# Nanobody design against cytochrome c from Reyranella

Target, possibly one domain of the protein: MSAAGAAYYFSAKSPPLIDPTDRRQVVLGERLYASTCASCHGASLEGQPDWRRRLPNGRLPAPPHDASGHTWHHSDADLIRVTKLGPAAYPAGHQTDMPAFEGALSDSEIAAVLAFIMSKWPEEIRARQARSNFATPR

Starting nanobody, numbered sequentially like the target: DVQLQESGGGLVQAGGSLRLSCAASGSISSFLLIGWWRQAPGKEREFVARIFPGDIIDLADSVKGRFTISIDSAENTLALQMNRLKPEDTAVYYCFALKSGSYWGQGTQVTVSS

The predicted pose of the binder on its target:
């Protein structure tokens, strides 16, 4: 690629990207996941026991982040939004115990956590999730 | 709700030291994260230091080797020991905790004179 083309290409990149093949991003994500996510979503991304069944408070336990859960059904943008805003990402009446991470983790740190999660998925699942990023924005 | 109250700010000459303290109303062991952010005049609030569960400590590059963050479990307080202070460290320092939500203290002013 010519020097001019390379400069243009890099200047077109704006927001932090989630890249599960970026070793540095994945390593950072693994550390942050263990520290802030694993207590609820499991050290092996397995979620809580009986996660499809409501707790006594009427809320659902933390779902898996592996291929057996629902994480890969959402676009990158949706995943970033839900992680940043937690309960505030949804209309009143939607109940969740997941905290809002905005302020506590930077945008790049949130992207790193998500890159780590995606890096644990089979390649087919990663490809299916990646295709959702070309759907109409939600 | 978590309530946070900072103390220990003040005026100090460059090269000096200060120790900030943050008293928390809930057990710090129950938090997902606790730490310090600071805001200088005309700038955005920036990360300084934080502790994750398991005593995993993260420090901003600008303060590594000069600042130390710790928890006193008996007093249920977070501390920031600031050594070799520079005029660039002048800011309002905020205690922050993440639990069911984000909680900020009122802030304490640190002024480092040259």
């Amino acid at each position: 690629m010519s020097a001019a083309g390379a400069a243009y290409y890099f200047s077109a990149k704006s927001p932090p990207l989630i890249d599960p093949t970026d070793r540095r991003q994945v390593v950072l994500g693994e550390r942050l996941y263990a520290s802030t996510c694993a207590s609820c979503h499991g050290a092996s991304l397995e979620g809580q026991p009986d996660w499809r069944r409501r707790l006594p408070n009427g809320r659902l336990p933390a779902p898996p982040h592996d291929a057996s859960g629902h994480t890969w059904h959402h676009s990158d943008a949706d995943l970033i939004r839900v992680t940043k805003l937690g309960p505030a990402a949804y209309p009143a009446g939607h109940q969740t115990d997941m905290p809002a991470f905005e302020g506590a983790l930077s945008d790049s740190e949130i992207a790193a956590v998500l890159a780590f999660i995606m890096s644990k998925w089979p390649e087919e699942i990663r490809a299916r999730q990646a295709r959702s990023n070309f759907a109409t924005p939600r | 709700d978590v309530q946070l109250q900072e103390s220990g700010g003040g005026l100090v000459q460059a090269g000096g030291s200060l120790r900030l303290s943050c008293a928390a109303s809930g057990s710090i062991s129950s938090f997902l994260l606790i730490g310090w952010w600071r805001q200088a005049p005309g700038k955005e609030r920036e990360f300084v230091a934080r502790i994750f569960p398991g005593d995993i400590i993260d420090l901003a590059d600008s303060v590594k080797g000069r600042f130390t963050i710790s928890i006193d479990s008996a007093e249920n307080t977070l501390a920031l020991q600031m050594n070799r202070l520079k005029p660039e460290d002048t800011a309002v320092y905020y205690c922050f905790a993440l639990k069911s939500g984000s909680y900020w203290g009122q802030g304490t002013q640190v002024t480092v004179s040259s």

All structures and binding effects described here are computed predictions, and none has been measured.

## Round 1: I56S and L98Y

I56S in CDR2 and L98Y in CDR3 alter a starting design that the model cannot place reliably, so neither original residue has known contacts. Predicted affinity falls. The variant's placement is also uncertain, which leaves the loss unexplained.

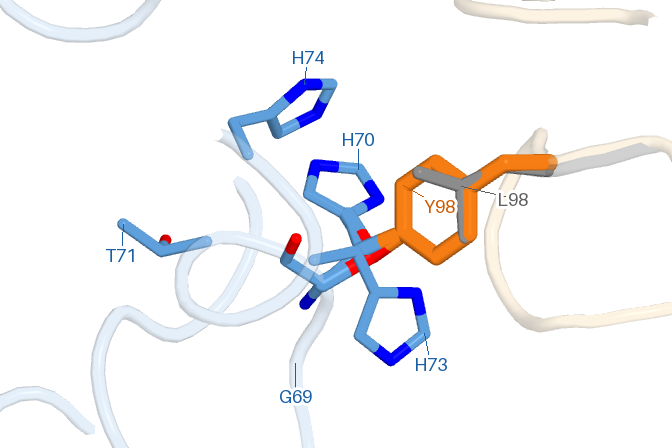
L98Y near target His70, His73 and His74, with the old binder laid onto the new pose (old side chain gray, new orange, target blue). Throughout, dashed lines are the polar contacts of just the one model drawn; the text follows the consensus of the predictions, so the two can differ.

## Round 2: F52L and P53F

F52L and P53F change CDR2 neighbors, again without known partners. The variant is less likely to bind, by the model. No dependable binding mode emerges to suggest why.

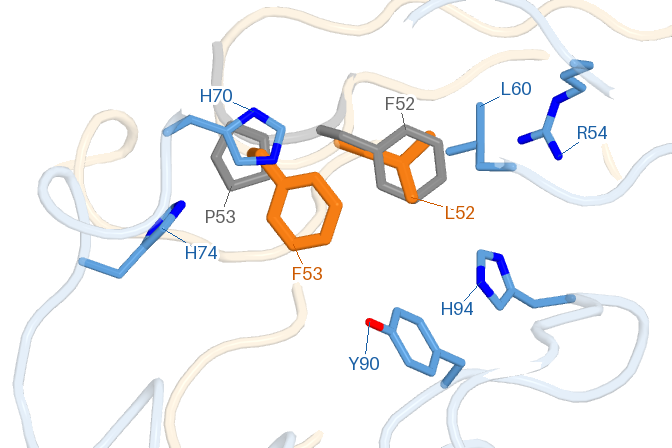
F52L and P53F near target His70, Tyr90 and His94, with the old binder laid onto the new pose.

## Round 3: L32M and L33I

L32M and L33I replace two CDR1 leucines whose contacts are unresolved. Predicted affinity is essentially unchanged. These conservative substitutions leave the placement uncertain, and the starting design remains the current lead.

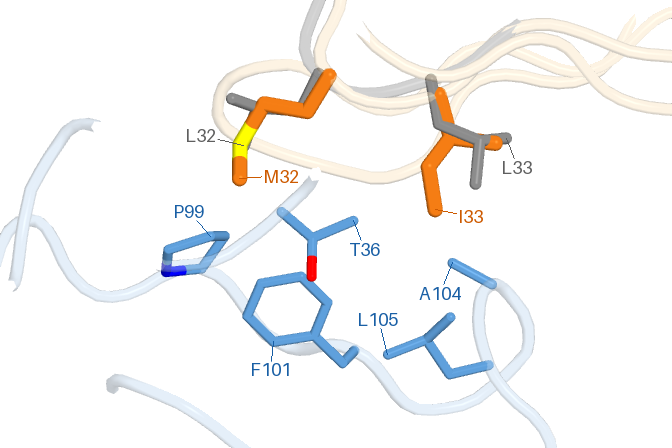
L32M and L33I near target Pro99, Phe101 and Ala104, with the old binder laid onto the new pose.

## Round 4: K99G and S102K

K99G removes a lysine from CDR3 and S102K adds one; neither old residue has an assignable partner. Predicted affinity rises, and the variant becomes the current lead. It adopts a defined pose, with Gly99 grazing target Pro99. The binder's Lys102 rests against target Ala100 and hydrogen-bonds to the backbone of target Glu102. This contact may anchor the loop, or glycine may let it settle; their contributions cannot be separated.

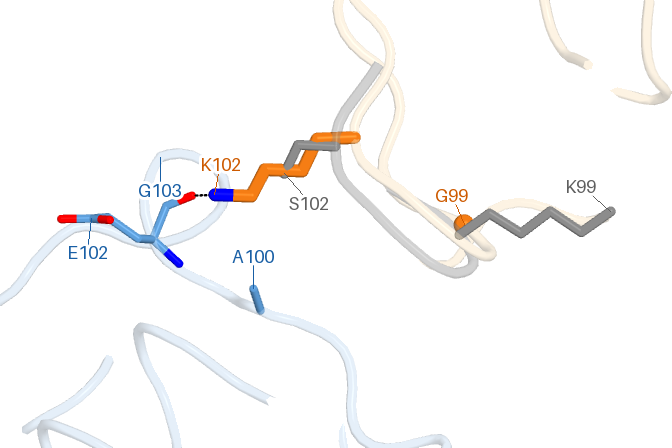
S102K and K99G beside target Ala100, Glu102 and Gly103.

## Round 5: F96N and K102T

In CDR3, F96N replaces a ring lying against target Ala104, and K102T replaces the lysine that reaches target Ala100 and Glu102. Predicted affinity decreases sharply. The defined pose disappears, plausibly because the shorter, polar replacements give up both a nonpolar contact and a backbone hydrogen bond.

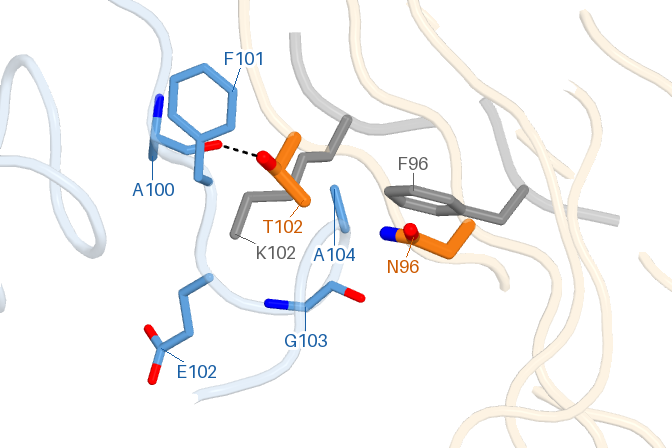
K102T and F96N near target Ala100, Glu102 and Ala104.

## Round 6: I56V and S100R

I56V trims a CDR2 residue that brushes target Ser35, while S100R replaces a CDR3 serine with no stable partner. The pair is predicted to boost binding and joins the current lead. Val56 makes no persistent contact, and Arg100 lies near the similarly charged target Arg59, so the contacts do not explain the gain.

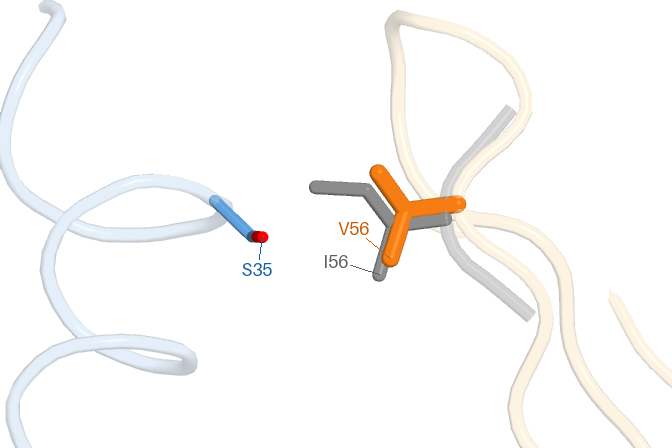
I56V beside target Ser35.

## Round 7: F52L and D58Q

The binder's Phe52 covers helical target residues Leu32, Ser35 and Thr36, and its Asp58 sits near the negative target Glu109. With F52L and D58Q, predicted affinity falls steeply. The model can no longer place the binder reliably. Any relief of charge repulsion may be outweighed by losing the broad aromatic face, although either mutation could be responsible.

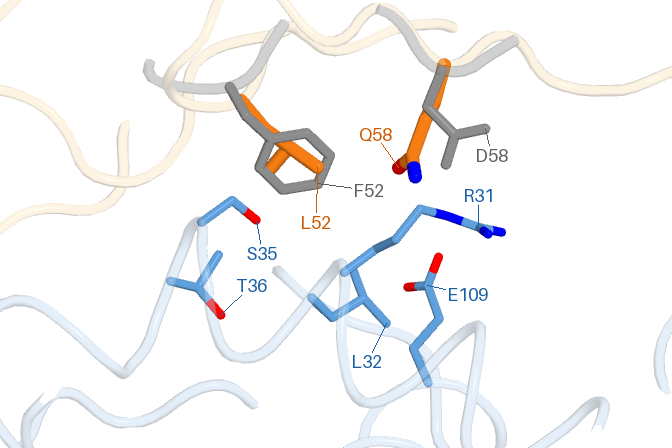
F52L and D58Q near target Arg31, Leu32, Ser35, Thr36 and Glu109.

## Round 8: L33M and G99V

L33M changes a CDR1 contact with target Ala104, and G99V adds a branched side chain where the binder skims target Pro99. By the model, this variant is less likely to bind. Both contacts persist. Valine may restrict a loop shape that glycine permits, but the contacts themselves offer no explanation.

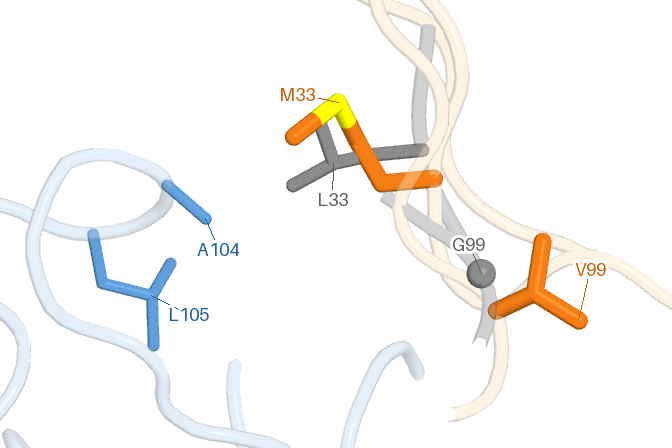
L33M and G99V near target Ala104 and Leu105.

## Round 9: G54D

G54D places a carboxylate at a CDR2 position with no consistent target contact. Predicted affinity increases, making this the current lead. Asp54 rests against target Ser35 and hydrogen-bonds to it. Target Arg31 now forms a salt bridge with the binder's Asp58 and touches its Val56, though it also approaches the binder's positive Arg50. This lone mutation earns the credit, probably by seating CDR2 more firmly against the helix.

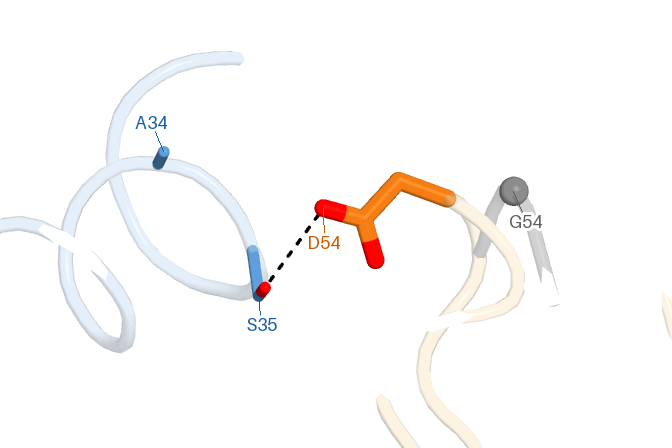
G54D beside target Ala34 and Ser35.

## Round 10: D58E and K102E

D58E lengthens the acid that pairs with target Arg31 near Glu109. K102E reverses the charge of the lysine bonded to the target's Glu102 backbone. Together they are predicted to diminish binding greatly, and no reliable pose remains. Glutamate cannot donate a side-chain hydrogen bond as lysine does, and both new acids may be repelled by target glutamates.

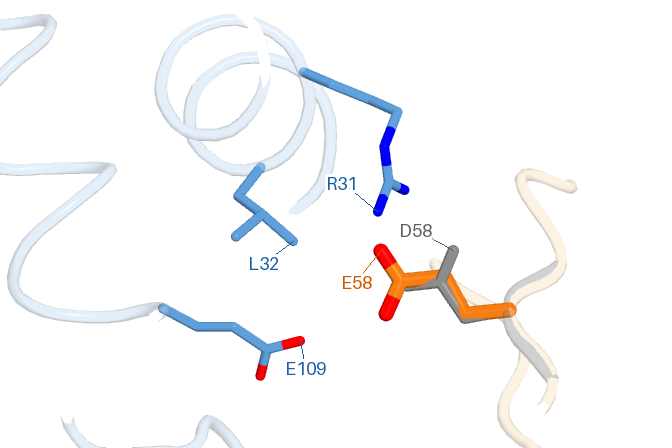
D58E near target Arg31, Leu32 and Glu109, with the variant laid onto the earlier design's pose.

## Round 11: F52S and P53A

F52S removes the ring spanning target Leu32, Ser35 and Thr36, while P53A replaces a proline in slight contact with Ser35. Predicted affinity falls. Both new residues touch and hydrogen-bond to target Ser35, Ala53 through its backbone. The binder's Val56 also meets Ser35, and its Arg100 pairs with target Asp97. However, binder residues Asp54 and Arg50 lose their hydrogen bonds to target Ser35 and Ala104, respectively. The new polar contacts apparently cannot replace these bonds and the ring's wider coverage.

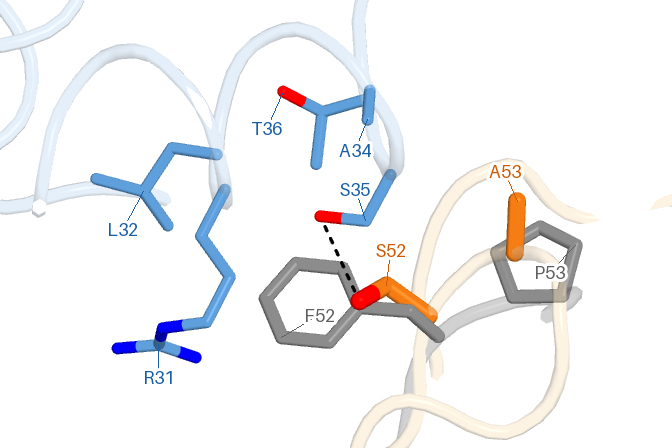
F52S and P53A near target Leu32, Ser35 and Thr36.

## Round 12: R50P and G99S

R50P removes a CDR2 arginine that, despite lying near target Arg31, forms a salt bridge with target Glu109 and bonds to the Ala104 backbone. G99S replaces the glycine grazing target Pro99. The variant is far less likely to bind, by the model, and its placement becomes uncertain. Proline can supply neither of the arginine's favorable interactions and may distort the backbone; serine could also contribute by reducing CDR3 flexibility.

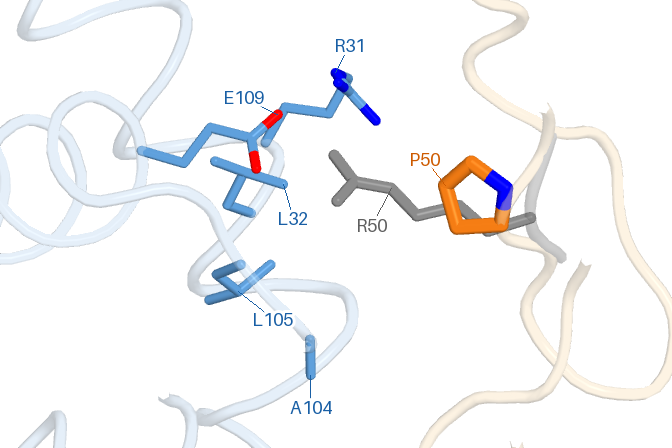
R50P near target Arg31, Ala104 and Glu109, with the variant laid onto the earlier design's pose.

## Round 13: L32I and K102S

L32I reshapes the CDR1 contact with target Pro99 and Phe101, and K102S shortens the residue bonded to the target's Glu102 backbone. Predicted affinity decreases. Ile32 meets target Thr36 and Pro99 but misses Phe101, Ser102 only brushes target Ala100, and the binder's Val56 leaves target Arg31. The lost aromatic contact and hydrogen bond are both plausible causes.

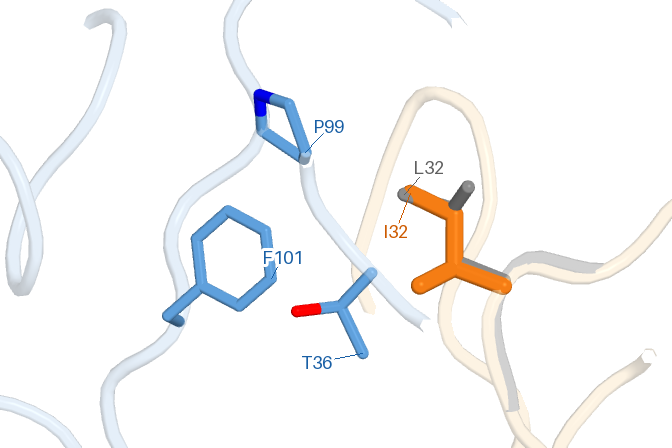
L32I beside target Thr36, Pro99 and Phe101.

## Round 14: D58F and L98D

D58F replaces the salt-bridge partner of target Arg31, and L98D replaces a leucine nestled against target Phe101 and Ala104. A large fall in predicted affinity follows, with no dependable pose. The likely costs are a lost ion pair and a charge pressed against a nonpolar patch.

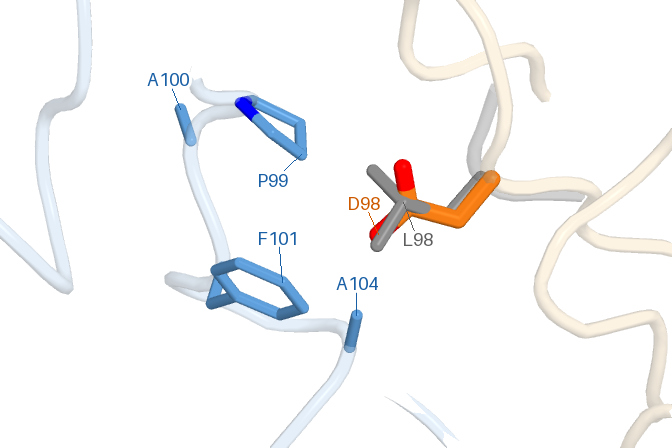
L98D near target Pro99, Phe101 and Ala104, with the variant laid onto the earlier design's pose.

## Round 15: F31L and P53A

F31L changes a CDR1 residue with no lasting target contact, and P53A replaces the proline brushing target Ser35. Predicted affinity rises, and both mutations are kept. Neither new residue holds a contact, while the binder's Leu33 and Val56 lose theirs with target Ala104 and Arg31, so the gain is unexplained. Its tolerance of Ala53 suggests that F52S was the more damaging mutation in round 11.

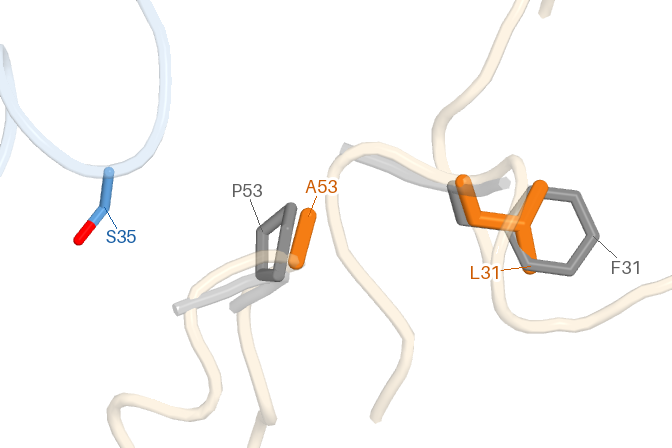
P53A and F31L, with target Ser35.

## What the predictions favor

The best design combines F31L, P53A, G54D, I56V, K99G, S100R and S102K. Its predicted affinity is far above that of the start, and its modelled interface carries moderate confidence.

Final sequence: DVQLQESGGGLVQAGGSLRLSCAASGSISSLLLIGWWRQAPGKEREFVARIFADDVIDLADSVKGRFTISIDSAENTLALQMNRLKPEDTAVYYCFALGRGKYWGQGTQVTVSS

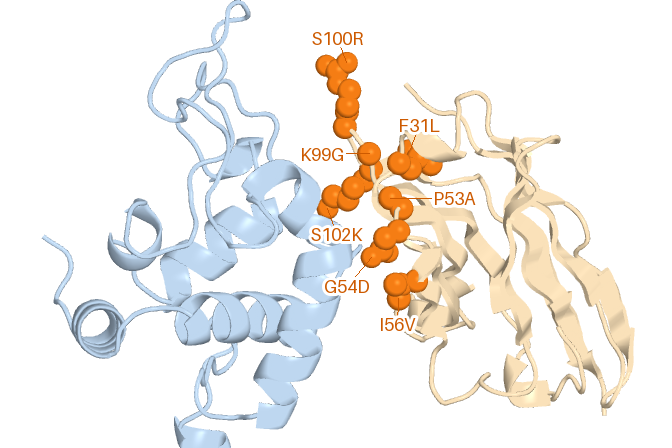
The final complex, with the target pale blue, the binder pale orange and side chains that differ from the start as orange spheres.

On the target's loop, the predictions favor nonpolar coverage of Pro99, Phe101 and Ala104, supplied by the binder's Leu32, Phe96, Leu98 and framework Trp37. Binder position 102 suits a long hydrogen-bond donor such as lysine, which reaches the target's Glu102 backbone.

On the helices, they favor an aromatic ring at binder position 52, across target Leu32, Ser35 and Thr36, and an aspartate at 54 to bond with Ser35. The binder's Asp58 and Arg50 complement target Arg31 and Glu109, respectively, with Arg50 also bonding to the target's Ala104 backbone.

The predictions argue against shrinking Phe52, putting polar residues at binder positions 96 or 98, enlarging Gly99, or replacing Arg50, Asp58 or Lys102. Each warning comes from paired mutations, so it is less certain than the modelled benefit of Asp54, which was tested alone.